# A nanobody against an ERCC4 domain-containing protein

The nanobody covers a largely helical surface of an ERCC4 domain-containing protein from the TACK group, where a phenylalanine and several aliphatic side chains lie among charged residues. Every structure and every effect on binding here is computed by a prediction model, and none is measured.

Target: MEEVVQKIVIDTREPEEIADLLHGAGIGVEKRQLSVGDYVIDSETAVERKTASDFVRSLFDGRLLDQCSRLSSAYPNALLIVEGNFGEEVIWRENPRAFWGALVALYMEKRVIPFFTPSKEQTANLLVVLAKRRWERREVKLQIRQKPRVLSLREKQLYVVQGLPSVGTELAERLLRHFGSVRSVMKASESELMAVDGIGKTKASTISSLLDAPFEGWSSEQKKLLEV

Starting nanobody: QVQLVESGGGLVQAGGSLRLSCVVSGSISSDYANGWYRQAPGKQRELVAAIFEGGFTLYVDSVKGRFTISKDNAKKTVYLQMNSLKPEDTADYFCNLFDFFDISNRVWGQGTQVTVSS

Modelled complex:
Amino acid sequence: MEEVVQKIVIDTREPEEIADLLHGAGIGVEKRQLSVGDYVIDSETAVERKTASDFVRSLFDGRLLDQCSRLSSAYPNALLIVEGNFGEEVIWRENPRAFWGALVALYMEKRVIPFFTPSKEQTANLLVVLAKRRWERREVKLQIRQKPRVLSLREKQLYVVQGLPSVGTELAERLLRHFGSVRSVMKASESELMAVDGIGKTKASTISSLLDAPFEGWSSEQKKLLEV
Amino acid sequence: QVQLVESGGGLVQAGGSLRLSCVVSGSISSDYANGWYRQAPGKQRELVAAIFEGGFTLYVDSVKGRFTISKDNAKKTVYLQMNSLKPEDTADYFCNLFDFFDISNRVWGQGTQVTVSS
């Protein structure tokens, strides 16, 4: 089965222009009605977008702080894009400490990092860079890992089994001698592993937990925020 | 400890005027704003107008040209002059102090009811 192409999930209420710009940059887009965030990059990274004028209003209404709290609770990398020309916002020119106080609070109290873009085009460029950085780092981690120099078949089998927690060279050889193949070692039950000298209840449980755990991309709570 | 007391609400016919007052007592830091907010039944509280320590004001579009926020620093009082009132202006009106050094801790008054009859 082919892997699904990575894409930015965009809230349906966001401007079509940004989605069009992302398409033109070769970024996959999926529109959904989101309860948290405006742009979801991956399971760790999401973005709230505010125009410069809506930033002001939402700060005073308390919506900004509430939205930022929900965003950072759902995603470890929570970003705010404030789009527009702050130089034209008289309120910030006349009240610069109010401006900085709000930004400091977003960072220190809500764990949200603000970015400033002058236009929808630059917002799209920022989203492209953010997505590529997140997706390329993850792909490199999955596709390229350090491999030992050229190994014999026996050495390759030992190398794979030594990837198990608390399994060193001698224990890996003992496991392979007992079970006969890498596949058989990986399929062994907790009780079958304990039959091997040097593997007690704690080691067997740790190995079984690693082998049995599902590979998590999204939490069940994050999946609920993304409608099917 | 900052306290805010609103007054001046009441019943008024459409097209009429009211002036709301908010007396602010207690210690106030620099770099703050006072706001007037309103909450209609079953709706969320929304900003109407704000005034900064230095006199800068802002208004939401639905009240621009009809409402004026002002301040008397000697009396520590914030006013909202509401002209050309409409039935959709009917709400509880709240005054607050927004301290830019403690933005998570909003200080509110008890509110004053404004009813605009058609």

Numbering runs sequentially along each chain, without an antibody scheme. Mutations are always in the binder, and each mutant is compared with its template, the best design so far. Initially, the framework, CDR2 and CDR3 all converge on target F60.

## Around target F60

The first mutant changes D to N at position 31 in CDR1 and F to K at position 100 in CDR3. The aspartate forms a salt bridge with target R97, and the phenylalanine rests against target F60 and A98. The pair is predicted to diminish binding sharply, and the nanobody cannot be placed reliably. Losing an ion pair and putting a charge among nonpolar groups could both contribute.

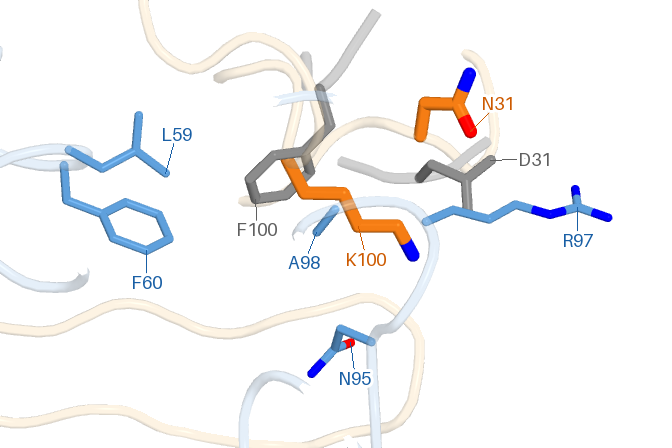
F100K and D31N, laid onto the template's pose near target F60, R97 and A98, with old side chains gray, new ones orange and target residues blue. These views use one predicted model apiece and draw its polar contacts as dashes; the text goes by what most predictions agree on, which may be fewer bonds.

In CDR2, F to E at position 56 replaces a ring touching target V90, I91 and E94, while L to M at position 58 alters a contact with target F60. The modelled interaction gets much weaker, with no dependable geometry. Glutamate probably suits neither the hydrophobic neighbours nor the acidic one.

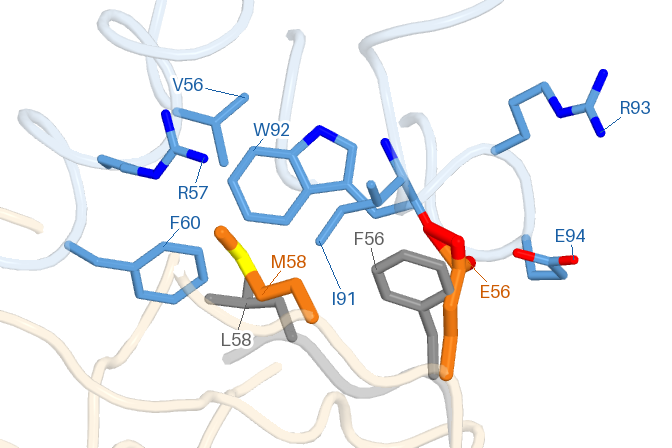
F56E and L58M near target F60, I91 and E94.

Next come F to V at position 52 in CDR2, which contacts target F60, I91, N95 and A98, and R to H at position 106 in CDR3, which hydrogen-bonds to the target F60 backbone. The result is predicted to be neutral, so the template stays. Valine reaches only target F60 and N95, and histidine has no lasting partner. New contacts, including a backbone hydrogen bond from binder E53 to target N95, may compensate.

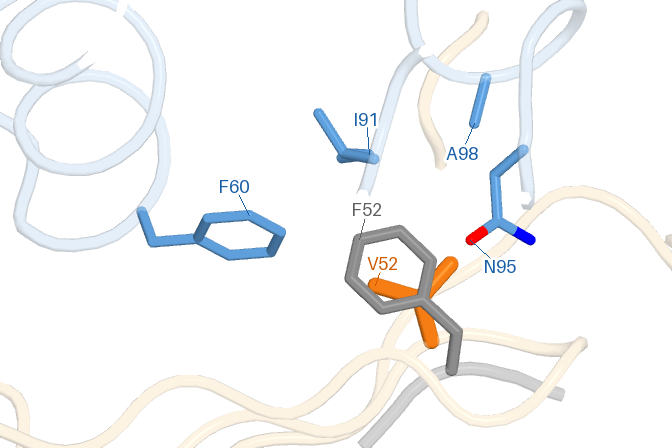
F52V beside target F60, I91, N95 and A98.

D to L at position 31 removes the salt bridge to target R97, and R to Y at position 106 replaces the arginine bonded to target F60. Predicted binding is essentially unchanged, and the mutant is set aside. Leucine lies against target R97 and A98, while tyrosine hydrogen-bonds to the backbone of target F60, D61 and G62. Binder A33, L47 and A50 lose touch with target F60, perhaps cancelling those gains.

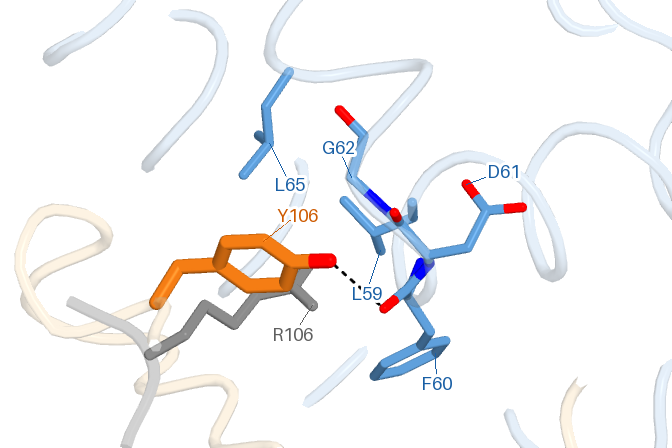
R106Y beside target F60, D61, G62 and L65.

F to Y at position 100 adds a hydroxyl to the ring against target F60 and A98, and R to K at position 106 shortens the donor to the target F60 backbone. Together they are predicted to be strongly deleterious, leaving no trustworthy complex. The hydroxyl may lack room or a partner, or lysine may fail to mimic arginine's bonding geometry.

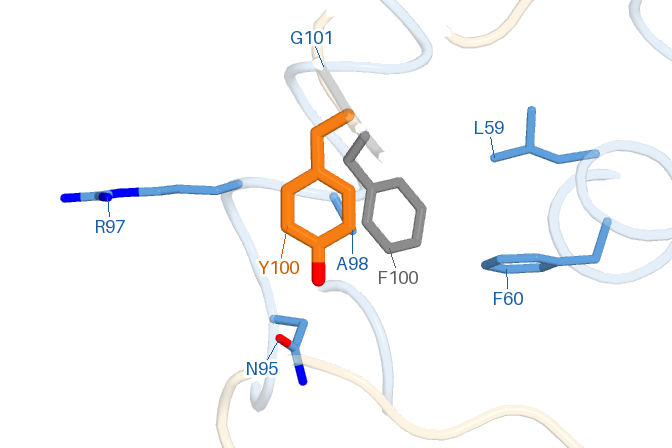
F100Y near target F60, A98 and G101.

Another mutant combines L to N at position 58 with F to L at position 100. Both old residues touch target F60, and the ring also meets target A98. Predicted binding falls steeply, and the docking is uncertain. Loss of nonpolar surface at either site is a plausible cause.

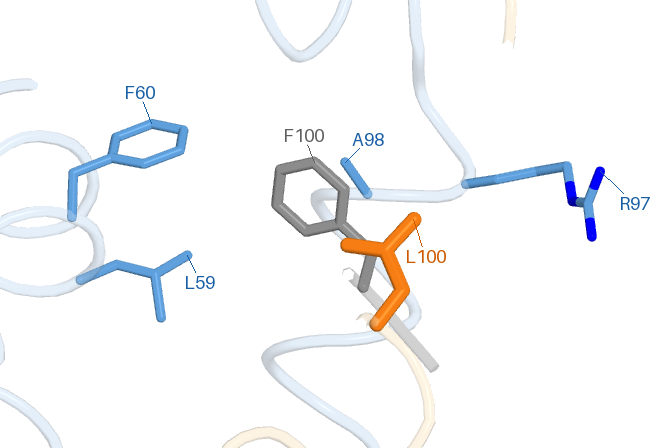
F100L near target L59, F60, R97 and A98.

## The target surface from V90 to E109

F to Y at position 56 modifies the ring on target V90, I91 and E94, while R to N at position 106 shortens the side chain reaching the target F60 backbone. The modelled interaction gets weaker. With no reliable arrangement to inspect, either the added hydroxyl or the reduced reach could be responsible.

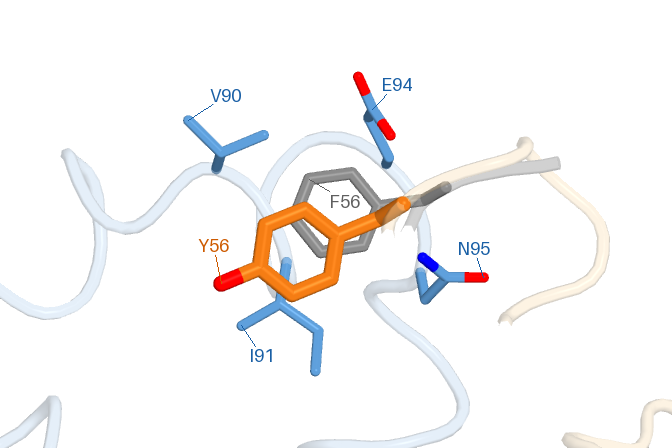
F56Y beside target V90, I91, E94 and N95.

D to L at position 31 again replaces the salt-bridge partner of target R97, now with F to Y at position 101, a CDR3 residue without a persistent contact. This is predicted to boost binding, and the mutant becomes the template. Leucine settles against target R97 and A98, plausibly using the arginine's aliphatic stem, while tyrosine grazes target E109. The same leucine appeared in a neutral pair, so it cannot take sole credit.

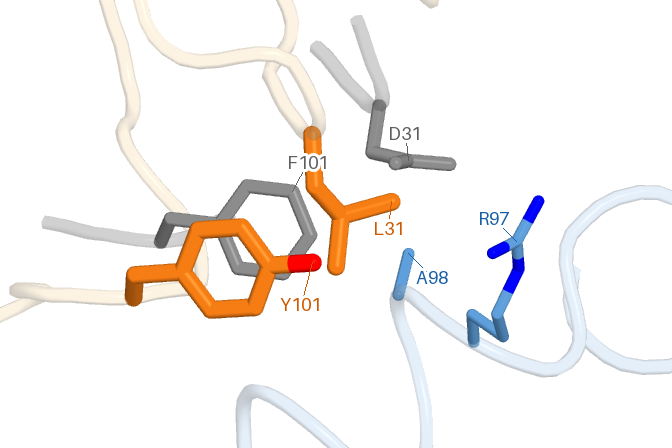
D31L and F101Y, with target R97 and A98.

L to F at position 31 enlarges the residue on target R97 and A98, and R to K at position 106 changes the donor to the target F60 backbone. A large loss of binding is predicted, and the contacts cannot be read. Lysine has now appeared in two poor pairs, which casts suspicion on it, although the ring may also be too bulky.

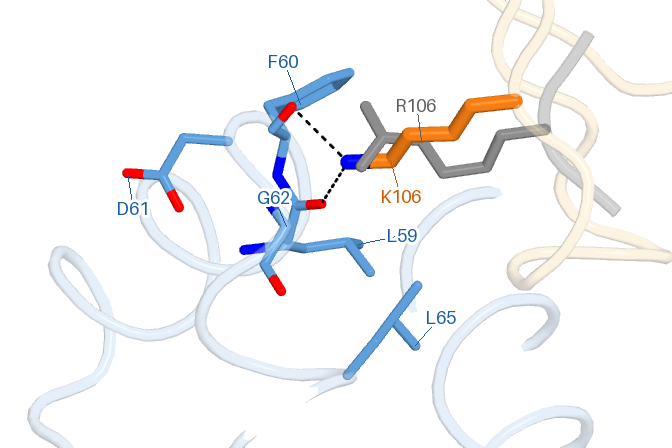
R106K near target L59, F60, D61 and G62.

Within CDR3, D to H at position 102 removes a negative charge close to target E109. I to L at position 103 reshapes a residue that touches target L65, A105 and L106 and bonds through its backbone to target E109. The modelled interaction gets stronger, and both mutations are carried forward. Histidine only brushes target E109, while leucine keeps the old contacts and adds target L59 and A102. Less repulsion and fuller packing may both help.

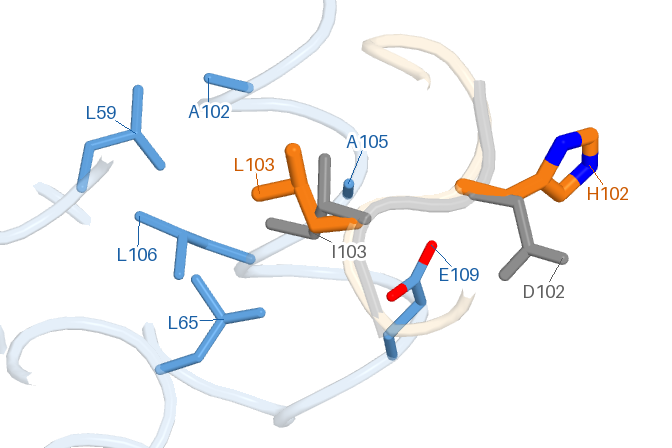
I103L and D102H among target L59, L65, A102, A105 and E109.

L to F at position 31, against target R97 and A98, is now paired with F to L at position 52, against target F60, I91, N95 and A98. The exchange is predicted to be deleterious. The new phenylalanine finds no stable contact, and neither residue reaches target A98, which may explain the decline.

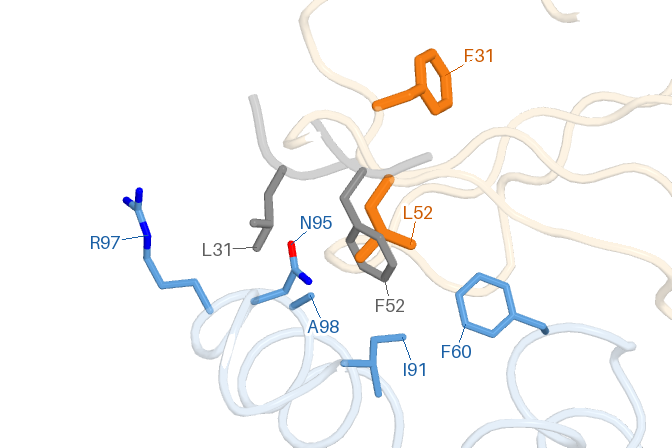
F52L and L31F near target F60, I91, R97 and A98.

F to Y at position 56 alters the ring now touching target V90, I91, E94 and N95, and Y to R at position 101 replaces a residue skimming target A105 and E109. These mutations are predicted to diminish binding. Arginine stays equally peripheral, but tyrosine loses target N95 and binder L58 loses target I91. Both mutants with binder Y56 fare worse, suggesting, without proving, that its hydroxyl is unwelcome.

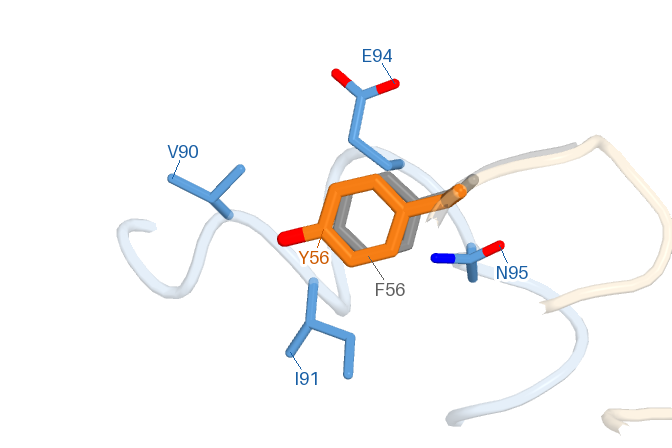
F56Y with target V90, I91, E94 and N95.

## CDR3 and its neighbours over the target helices

F to M at position 98 and F to I at position 100 replace CDR3 rings, the first on target L59 and F60, the second on target F60 and A98. The modelled interaction becomes far weaker, with no well-defined binding mode. Branched isoleucine may be a poor substitute for a flat ring, though this pair alone cannot show that.

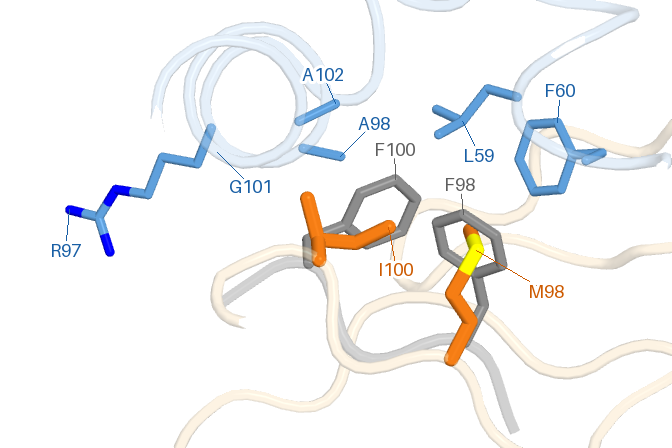
F100I and F98M near target L59, F60 and A98.

L to A at position 31 trims the residue on target R97 and A98. L to P at position 103 replaces the leucine lying among target L59, L65, A102, A105 and L106. The combination is predicted to be highly deleterious, and no credible placement emerges. Both shed nonpolar surface, and proline, which restricts the backbone and lacks an amide hydrogen, may disrupt the bond to target E109.

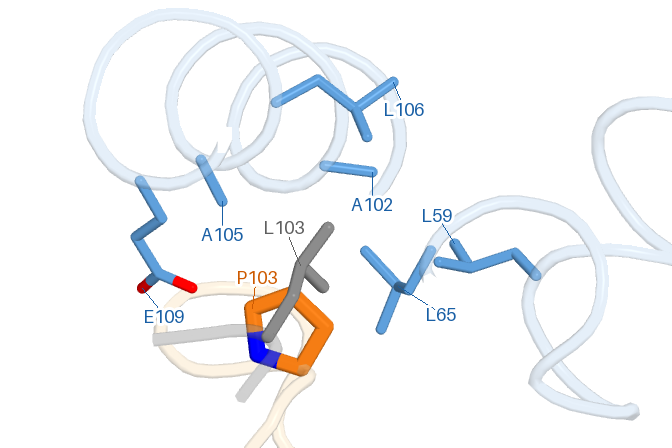
L103P among target L59, L65, A105 and E109.

E to D at position 53 shortens a CDR2 residue with no consistent contact, and F to M at position 98 again replaces the ring on target L59 and F60. The pair is predicted to be beneficial and joins the template. Aspartate stays unengaged, and methionine keeps both contacts. Binder R106 gains a hydrogen bond to the target L59 backbone, while binder F100 leaves target F60. Flexible methionine may let the loop settle, but the contacts do not establish which mutation helps. Its tolerance here points to isoleucine at position 100 as the earlier problem.

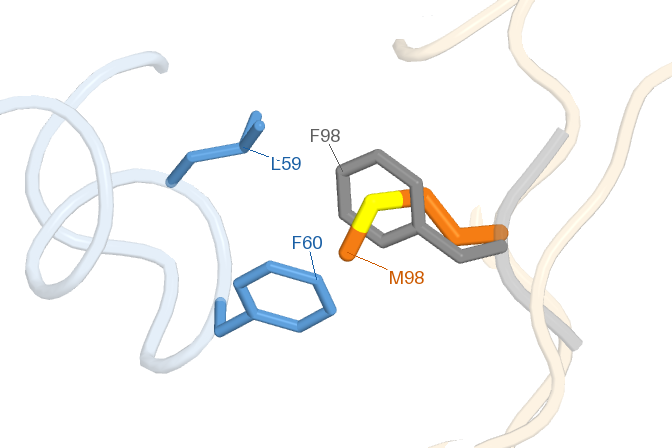
F98M beside target L59 and F60.

L to W at position 58 and F to M at position 100 change residues now touching target I91 and A98, respectively. Binding is predicted to diminish greatly, and the interface is unresolved. Tryptophan may crowd its site, but every mutant lacking binder F100 has fared badly, implicating the missing ring.

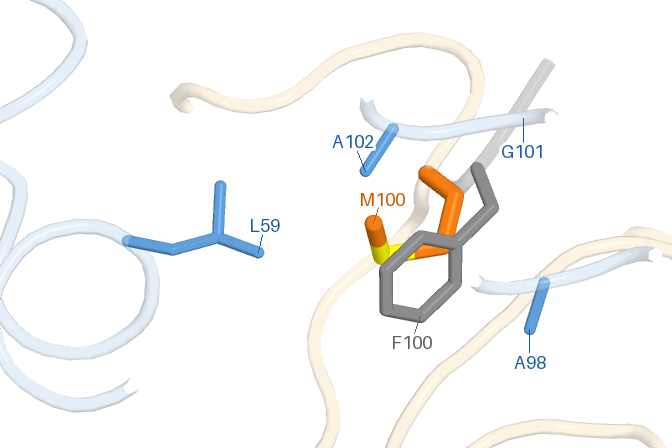
F100M near target L59, A98, G101 and A102.

L to I at position 103 changes the residue on target L59, L65, A102 and A105, and S to N at position 104 replaces a serine bonded to target E109 through both backbone and side chain. The modelled interaction weakens drastically. Isoleucine trades target L59 for L106, and asparagine bonds to target E109 and K110. Both backbone bonds to target E109 disappear, as does the bond from binder R106 to target L59, suggesting a displaced loop.

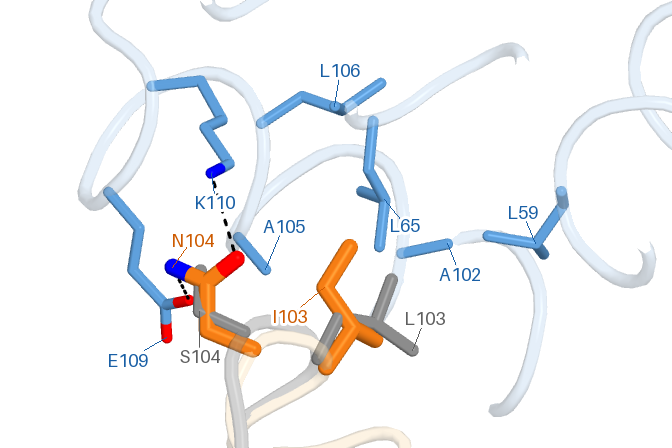
L103I and S104N near target L59, L65, E109 and K110.

## The whole interface

The best design carries binder L31, D53, M98, Y101, H102 and L103. It is predicted to bind far better than the starting nanobody, with a confidently modelled interface.

Final nanobody: QVQLVESGGGLVQAGGSLRLSCVVSGSISSLYANGWYRQAPGKQRELVAAIFDGGFTLYVDSVKGRFTISKDNAKKTVYLQMNSLKPEDTADYFCNLMDFYHLSNRVWGQGTQVTVSS

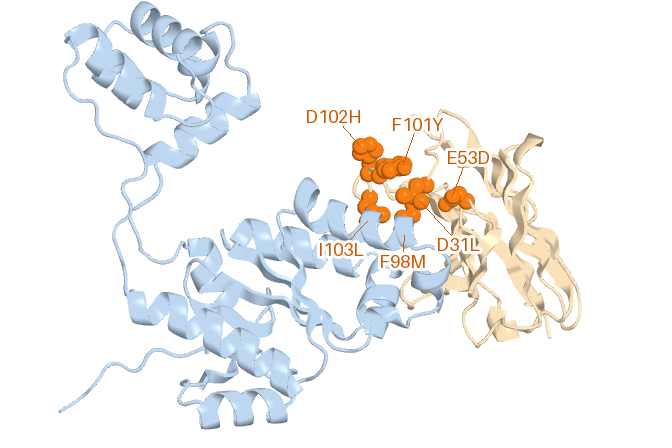
The final complex, with the target pale blue, the binder pale orange and side chains that differ from the start as orange spheres.

The predictions favor a nonpolar surround for target F60, supplied by binder Y37, L47, F52 and M98, with binder Y37 and R106 hydrogen-bonding to the target backbone. They favor phenylalanine at position 56 against target I91 and especially at position 100 against target A98. Leucine suits positions 31 and 103, and serine at 104 suits bonding to target E109.

Because mutations always come in pairs, the warnings are inferences. The predictions argue against replacing binder F100, adding polarity at 56, placing an aromatic ring at 31 or lysine at 106, leaving an acid at 102, and disturbing the backbone bonds from positions 103 and 104 to target E109.